Interviewer: The target is immunity protein 50 of a polymorphic toxin system from Betaproteobacteria: MGVSTTLMTIDEDIHWHDSLILSVRITPEKDLIEMRLLYPEEWRSNSYAERTVIFENAYGYKEFEGPLEGSPTILSVAVVATHDRWSQLRIETNAGYREVFCVDAYLKAR

The starting binder is a nanobody: QVQLVESGGGLVQAEGSLRLSCLVSGDDLSDYDLGWYRQAPGKQREFVARIRADGSTKYADSVRGRFTISKDNSKKTLYLQMGSLQPEDTAVYYCRLFADYSYWGQGTQVTVSS

Predicted complex (target, then binder):
């Protein structure tokens, strides 16, 4: 029992499922990771657009995926552990999984 | 060069009201999500409220129904209207702009006396 909904948290409104990972950019001097997605904008219309998720105070980005033709599809994202202010995220894809540690993550407004 | 300056904090009695302002300079705020956070002494900074670029809002459970986030794009100002204030609302309040990374203000102190 240590979960608090009042701390800085991963944006729970991000629709991870069925997003395609297009690219990941790591800017170490800013502790910043940017993940560009082909993102489902409208659930009922099956509309997609390119959007970016920002991971702040981020480190330890790793990919544990096998070969895939095209971009991986995200199946789920979970916080699997916390330490101090950092969350350990596990990003399940149809090719394996990825891991990142961050204090916060959010979907960039356009 | 983006700067956020909070104002409007102060001392207020329990059950009182206060309106915080956050002036954004160096950019147009209409394309960004914005939010309010607070930090009480000895505690971690916590989420209070967020307004998305499209105008939709979200609140922490502890403030829902008492606080209202709003913005005026022409004045480049984010607001937090705080009502029914309690001593537990005492904190430094920070505004946040979500861009390519977050910009934060320096904070404004709110003290609620019983």
């Amino acid at each position: 029992m240590g979960v608090s909904t009042t701390l800085m948290t991963i944006d729970e409104d991000i629709h991870w499922h069925d997003s395609l990972i297009l690219s990941v950019r790591i800017t170490p001097e800013k502790d910043l990771i940017e993940m560009r997605l082909l993102y489902p904008e409208e659930w009922r219309s099956n509309s997609y657009a390119e959007r970016t998720v920002i991971f702040e105070n981020a480190y330890g980005y790793k990919e544990f995926e096998g070969p895939l033709e095209g971009s991986p599809t995200i199946l789920s994202v979970a916080v699997v552990a916390t330490h101090d202010r950092w969350s350990q995220l596990r990003i399940e894809t149809n090719a394996g999984y990825r891991e990142v540690f961050c204090v916060d993550a959010y979907l960039k407004a356009r | 060069q983006v700067q956020l300056v909070e104002s409007g904090g102060g001392l207020v009695q329990a059950e009182g009201s206060l309106r915080l302002s956050c002036l954004v300079s160096g950019d147009d705020l209409s394309d960004y999500d914005l939010g309010w956070y607070r930090q009480a002494p000895g505690k971690q900074r916590e989420f209070v409220a967020r307004i998305r670029a499209d105008g939709s809002t979200k609140y922490a459970d502890s403030v829902r129904g008492r606080f209202t986030i709003s913005k005026d794009n022409s004045k480049k100002t984010l607001y937090l209207q705080m009502g029914s204030l309690q001593p537990e609302d005492t904190a430094v309040y920070y505004c946040r702009l979500f861009a390519d990374y977050s910009y934060w203000g320096q904070g404004t102190q709110v003290t609620v006396s019983s």

Numbering sequentially along each chain, rather than by an antibody scheme, how does it sit?

Designer: Largely through charge pairs. In the binder's CDR2 loop, Arg50 and Arg52 form salt bridges with target Asp11 and Asp13, and Lys58 pairs with target Glu12. In CDR3, Arg96 bridges target Glu56 and Asp104, and Asp100 pairs with target Lys108. Binder Phe98 rests against target Tyr106, while binder Ala99 and Ser102 hydrogen-bond to target Tyr106 and Glu56, respectively. All structures and binding changes here are computed, not measured in the lab.

Interviewer: What does the binder substitution p.Tyr101Phe do in CDR3?

Designer: The design ranks about the same, so the parent sequence stays. Either ring only grazes target Lys30, Leu32, Glu56 and Tyr106, suggesting that the tyrosine hydroxyl contributes little.

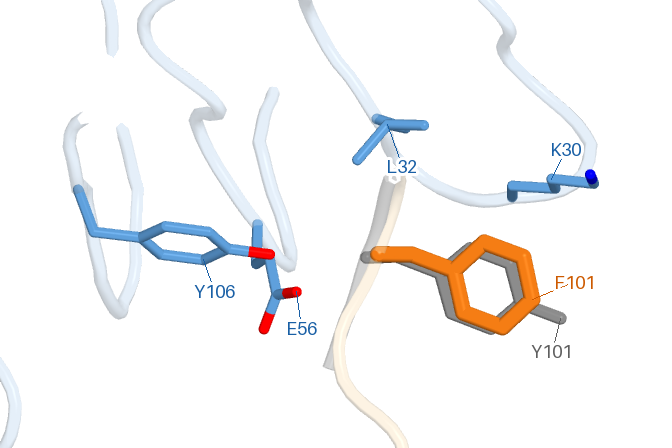
Binder p.Tyr101Phe, with the old side chain gray, the new one orange, and target Lys30, Leu32, Glu56 and Tyr106 blue. Here and below, any dashes link polar atoms that lie close in one sampled model; only those that persist from model to model count as bonds in the text.

Interviewer: And p.Arg96His, in the same loop?

Designer: It ranks far lower. Arginine links two acidic strand residues, target Glu56 and Asp104, whereas the variant has no reliable placement. Histidine is shorter and mostly neutral, so it probably cannot replace those salt bridges.

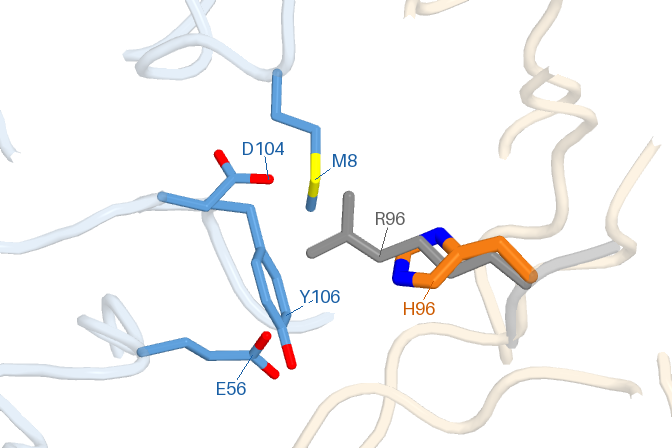
Binder p.Arg96His, laid onto the parent's pose, with target Met8, Glu56, Asp104 and Tyr106.

Interviewer: How about p.Ala99Ser, also in CDR3?

Designer: That is expected to hurt. The backbone hydrogen bond to target Tyr106 gives way to faint contact with target Ile54, Tyr106 and Lys108. Serine has the same backbone atoms, so the loss may reflect a shift in the loop.

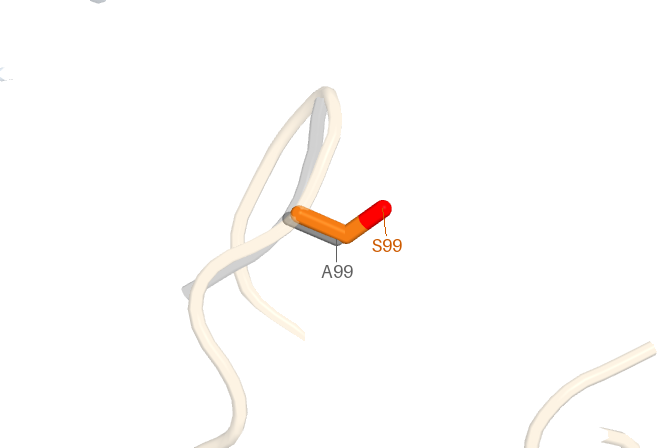
Binder p.Ala99Ser, with no target residue close enough to draw.

Interviewer: What happens with p.Asp33Val in CDR1?

Designer: The modelled interaction gets much weaker, and the binder's position becomes uncertain. Aspartate only brushes target Leu107 and Ala109, so its contacts don't explain a loss this large.

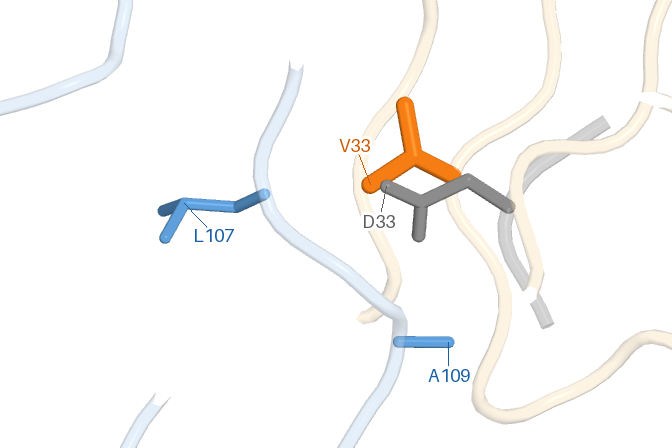
Binder p.Asp33Val with target Leu107 and Ala109.

Interviewer: Back in CDR3, what about p.Ser102Gln?

Designer: It is predicted to weaken binding greatly. Serine hydrogen-bonds to target Glu56 through both backbone and side chain, and with glutamine no dependable complex emerges. Glutamine is polar too, but may be too long for that spacing.

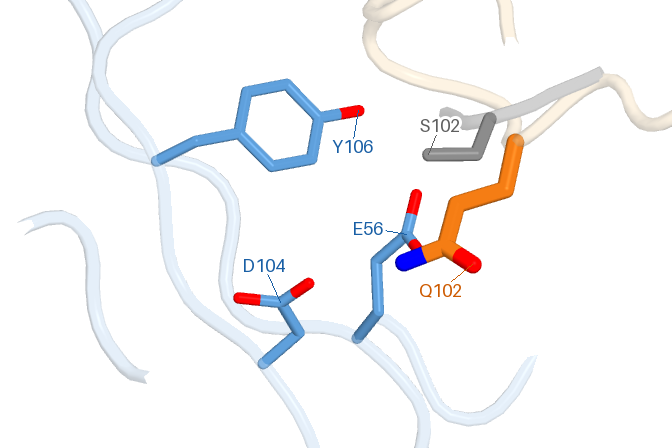
Binder p.Ser102Gln, overlaid on the parent's pose, with target Glu56, Asp104 and Tyr106.

Interviewer: Suppose CDR3 takes p.Arg96Lys and p.Phe98His together?

Designer: That design ranks far lower and has no clear docking position. Lysine alters the group bridging target Glu56 and Asp104, while histidine offers target Tyr106 a smaller, more polar ring. This pair alone cannot separate their effects.

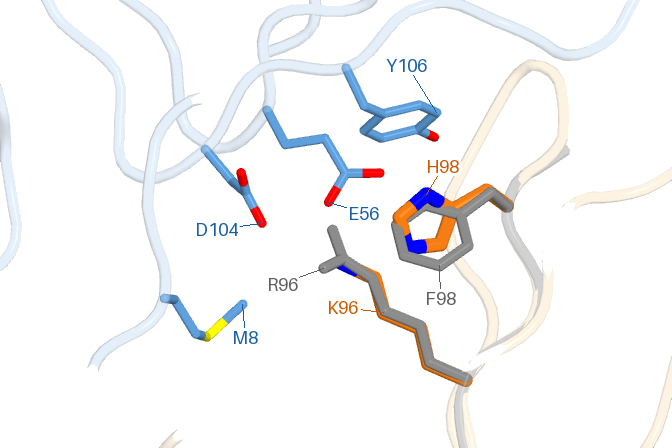
Binder p.Arg96Lys and p.Phe98His, laid onto the parent's pose, with target Met8, Glu56, Asp104 and Tyr106.

Interviewer: And p.Asp100Trp with p.Ser102Asn, in that loop too?

Designer: Together they are expected to hurt badly, and the arrangement is left unresolved. A bulky neutral ring replaces the charge facing target Lys108, and an amide replaces the hydroxyl bonded to target Glu56. Either could be responsible.

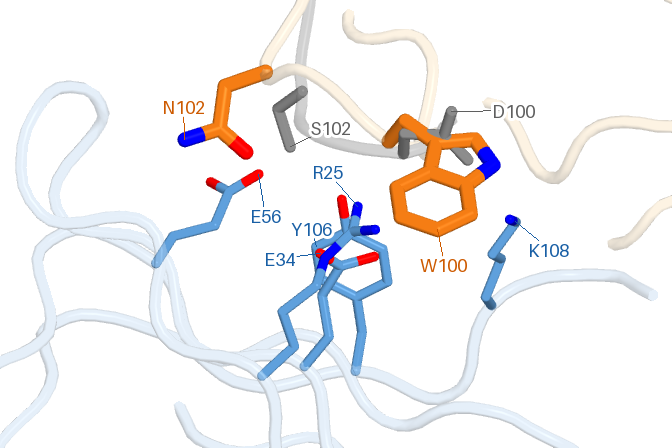
Binder p.Asp100Trp and p.Ser102Asn, overlaid on the parent's pose, with target Arg25, Glu34, Glu56, Tyr106 and Lys108.

Interviewer: What if p.Asp31Ser in CDR1 accompanies p.Ser102Gln?

Designer: The modelled interaction again gets much weaker, with no trustworthy placement. Binder Asp31 only skims target Ala109. The glutamine, which replaces a hydrogen-bonding partner of target Glu56, causes a large drop alone and could account for this one.

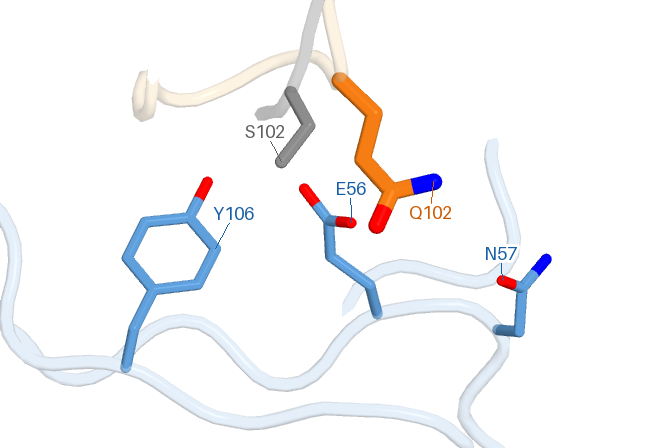
Binder p.Ser102Gln, laid onto the parent's pose, with target Glu56, Asn57 and Tyr106.

Interviewer: How does p.Asp100Ser fare by itself?

Designer: It ranks far lower, and how it docks is unclear. Serine is small and polar but cannot form aspartate's salt bridge with target Lys108. That suggests the negative charge matters in this parent sequence.

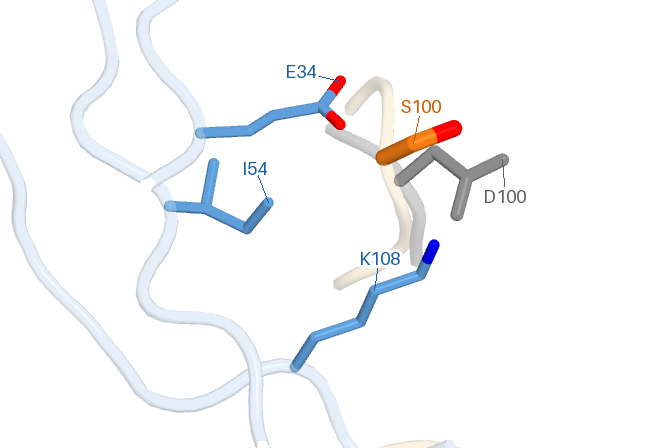
Binder p.Asp100Ser with target Glu34, Ile54 and Lys108.

Interviewer: And p.Arg96Lys alone?

Designer: Binding is predicted to weaken sharply, with no convincing complex, even though the charge is kept. Arginine's broad guanidinium group can probably span target Glu56 and Asp104 in a way that lysine's single amine cannot. The earlier pairing therefore says little about histidine at binder position 98.

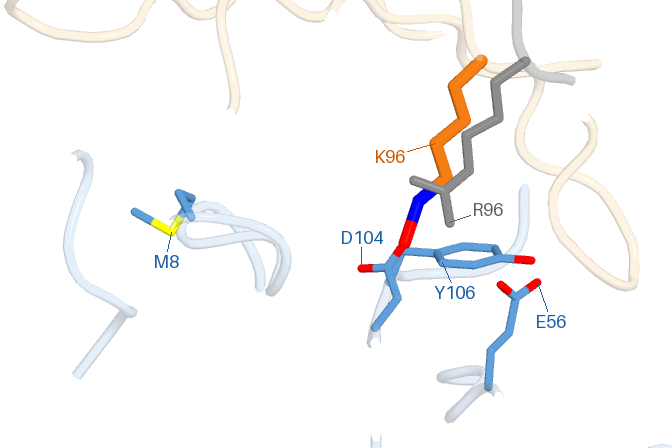
Binder p.Arg96Lys with target Met8, Glu56, Asp104 and Tyr106.

Interviewer: Over in CDR2, what does p.Lys58Phe do?

Designer: The design ranks lower. Lysine lies against target Glu12 and pairs with its charge, whereas phenylalanine makes no lasting contact. A nonpolar ring seems a poor match for this acidic target loop.

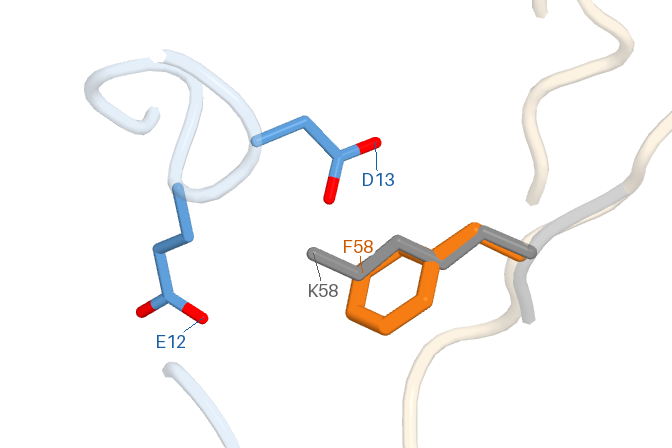
Binder p.Lys58Phe with target Glu12 and Asp13.

Interviewer: What about p.Arg96Ser?

Designer: It is expected to hurt greatly, and the binder cannot be placed with confidence. Serine lacks both the charge and the reach that arginine brings to target Glu56 and Asp104.

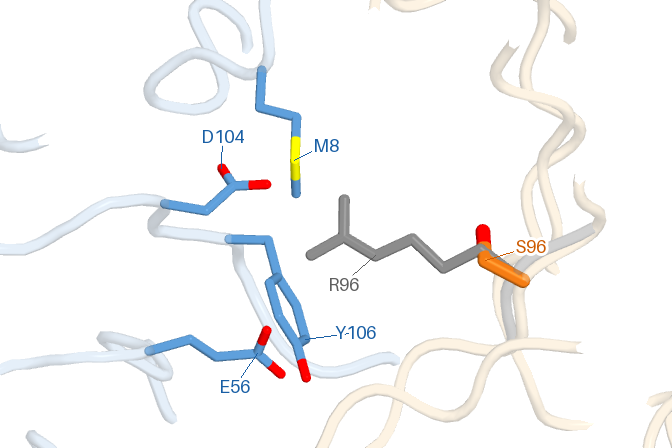
Binder p.Arg96Ser, overlaid on the parent's pose, with target Met8, Glu56, Asp104 and Tyr106.

Interviewer: How do p.Ser30Gly and p.Asp33Glu behave together in CDR1?

Designer: They rank far lower, leaving the orientation in doubt. Binder Ser30 has no consistent target contact, and Asp33 only borders target Leu107 and Ala109, so contacts offer no explanation. Glycine's flexibility or glutamate's extra length might disturb the loop.

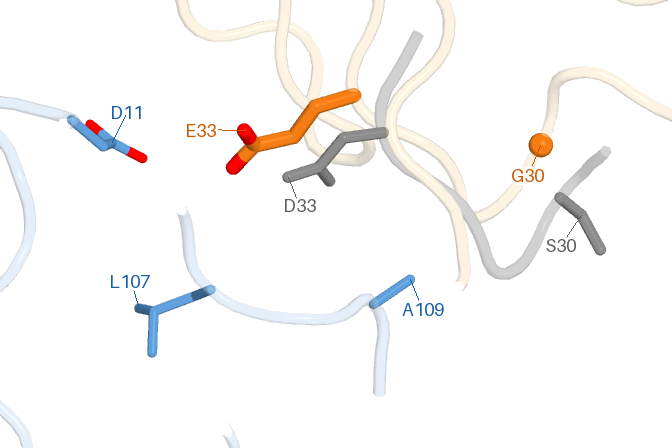
Binder p.Asp33Glu and p.Ser30Gly with target Asp11, Leu107 and Ala109.

Interviewer: And p.Asp33Gln with p.Tyr101Phe?

Designer: The modelled interaction gets far weaker, without a reliable arrangement. Both original residues touch the target only lightly. Since the phenylalanine is neutral in effect alone, suspicion falls on the loss of binder Asp33.

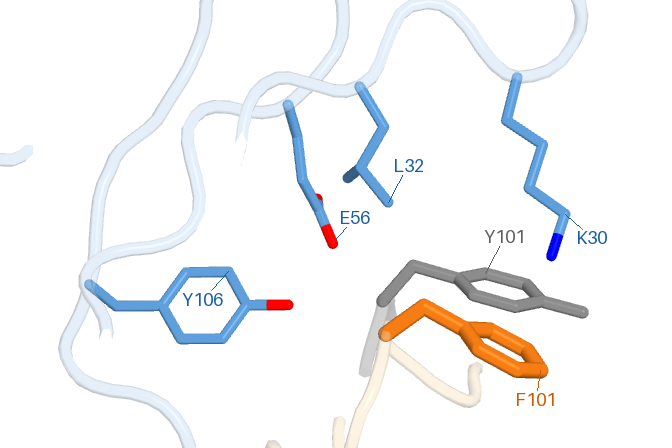
Binder p.Tyr101Phe with target Lys30, Leu32, Glu56 and Tyr106.

Interviewer: What comes of p.Arg50Asn in CDR2 with p.Arg96Gly in CDR3?

Designer: They are predicted to weaken binding severely, and no clear binding mode remains. One removes a charge paired with target Asp11 and Asp13, the other a charge paired with target Glu56 and Asp104. Other replacements of binder Arg96 suffice for a large drop, so Arg50's share is unknown.

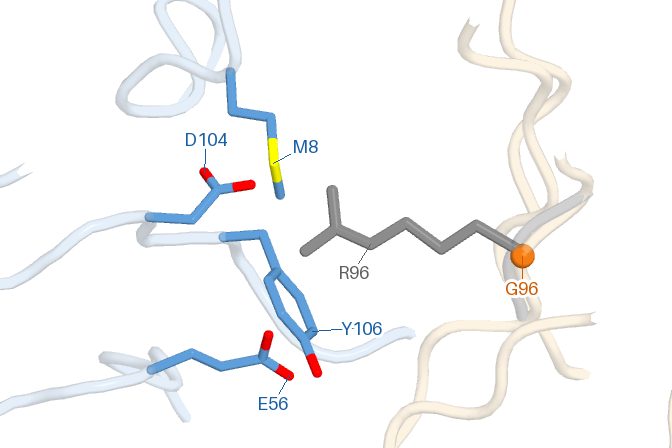
Binder p.Arg96Gly, laid onto the parent's pose, with target Met8, Glu56, Asp104 and Tyr106.

Interviewer: What about p.Ala99Tyr?

Designer: It ranks lower. The backbone hydrogen bond to target Tyr106 becomes a glancing contact, and binder Asp100 loses its salt bridge with target Lys108. Since small serine and large tyrosine both lose the hydrogen bond, alanine may suit this loop's shape.

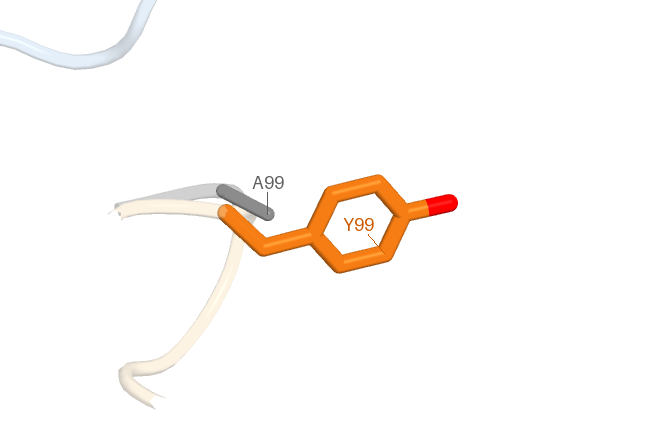
Binder p.Ala99Tyr, with no target residue near enough to show.

Interviewer: And p.Tyr101Arg?

Designer: It ranks higher and becomes the parent sequence. Arginine grazes target Leu32, Glu56 and Tyr106, as tyrosine does, but no longer target Lys30. These light contacts don't explain the gain. A positive charge near target Glu56 may be favorable, though no salt bridge appears.

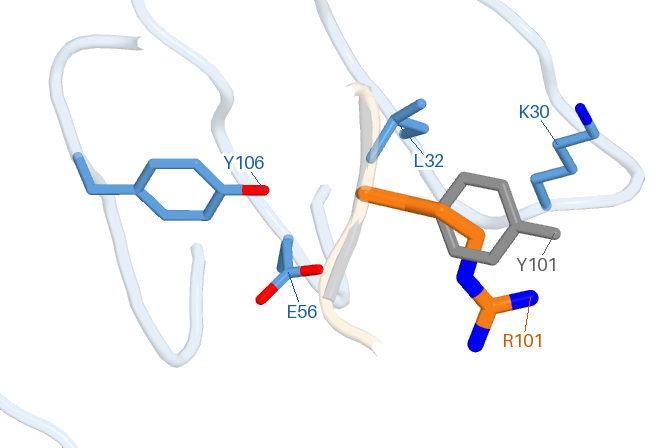
Binder p.Tyr101Arg with target Lys30, Leu32, Glu56 and Tyr106.

Interviewer: On that parent sequence, what do p.Asp31Gln and p.Arg96Lys do?

Designer: The design ranks far lower, with an uncertain placement, and neither is kept. Binder Asp31 only skims target Ala109 and Arg110, while binder Arg96 still bridges target Glu56 and Asp104. Given its earlier result alone, lysine is the likelier cause.

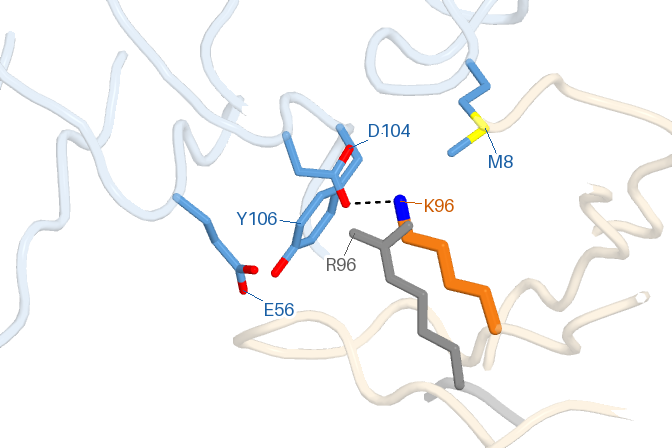
Binder p.Arg96Lys with target Met8, Glu56, Asp104 and Tyr106.

Interviewer: How about p.Tyr32Asn in CDR1 with p.Ala53Ile in CDR2?

Designer: The pair is predicted to strengthen binding, and both join the parent sequence. Binder position 32 brushes target Ala109 before and after. At binder position 53, alanine hardly reaches that residue, whereas isoleucine nestles against both target Ala109 and Arg110. The added nonpolar surface plausibly helps, but neither substitution appears alone, so neither can take the credit.

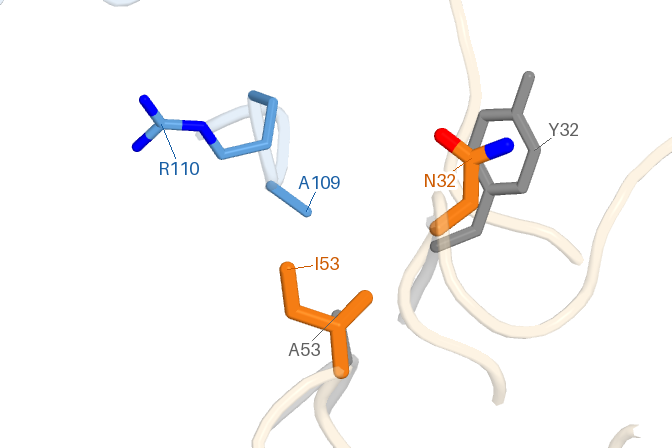
Binder p.Ala53Ile and p.Tyr32Asn with target Ala109 and Arg110.

Interviewer: Which design comes out best overall?

Designer: The one carrying p.Tyr32Asn, p.Ala53Ile and p.Tyr101Arg: QVQLVESGGGLVQAEGSLRLSCLVSGDDLSDNDLGWYRQAPGKQREFVARIRIDGSTKYADSVRGRFTISKDNSKKTLYLQMGSLQPEDTAVYYCRLFADRSYWGQGTQVTVSS

It ranks far higher than the start, though its predicted interface is only moderately confident. Binder Arg101 and Ser102 now make backbone hydrogen bonds to target Tyr106. The binder's framework also takes part: Tyr37 and Trp104 lie against target Met8, Glu46 meets target Leu7, and Phe47 shares a backbone-to-backbone hydrogen bond with target Thr6. Meanwhile, the salt bridges from binder Lys58 and Asp100 no longer feature, and binder Arg50 pairs only with target Asp11.

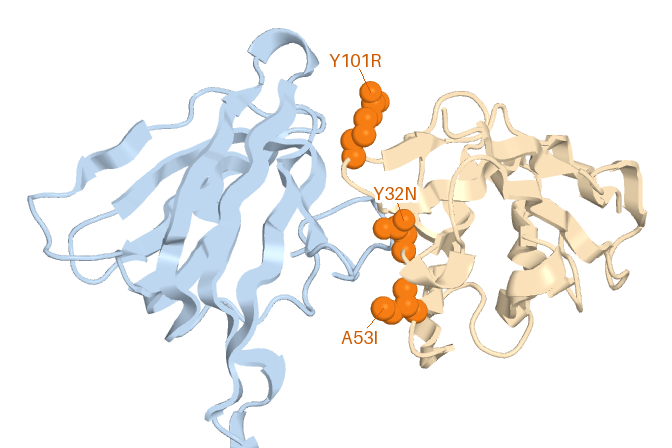
The whole final complex, with the target pale blue, the binder pale orange, and side chains that differ from the start as orange spheres.

Interviewer: So what does this target want from a binder?

Designer: The predictions favor positive side chains facing its two acidic patches. The clearest case is binder Arg96 against target Glu56 and Asp104, where lysine, histidine and serine all fall far short. Binder Arg50 and Arg52 cover the patch at target Asp11 and Asp13, although their individual contributions are untested.

Along the target's strands, the favored CDR3 keeps an aromatic Phe98, a compact Ala99 and a short, hydrogen-bonding Ser102, and takes arginine at 101. Near the target's C-terminal end, the predictions favor the binder's hydrophobic Ile53 together with polar Asn32.

They argue against replacing binder Asp33, despite its sparse contacts, and, at least in the starting design, against removing the charge of binder Asp100 or Lys58. Even conservative swaps deserve caution here, because side-chain length and shape appear to matter alongside charge.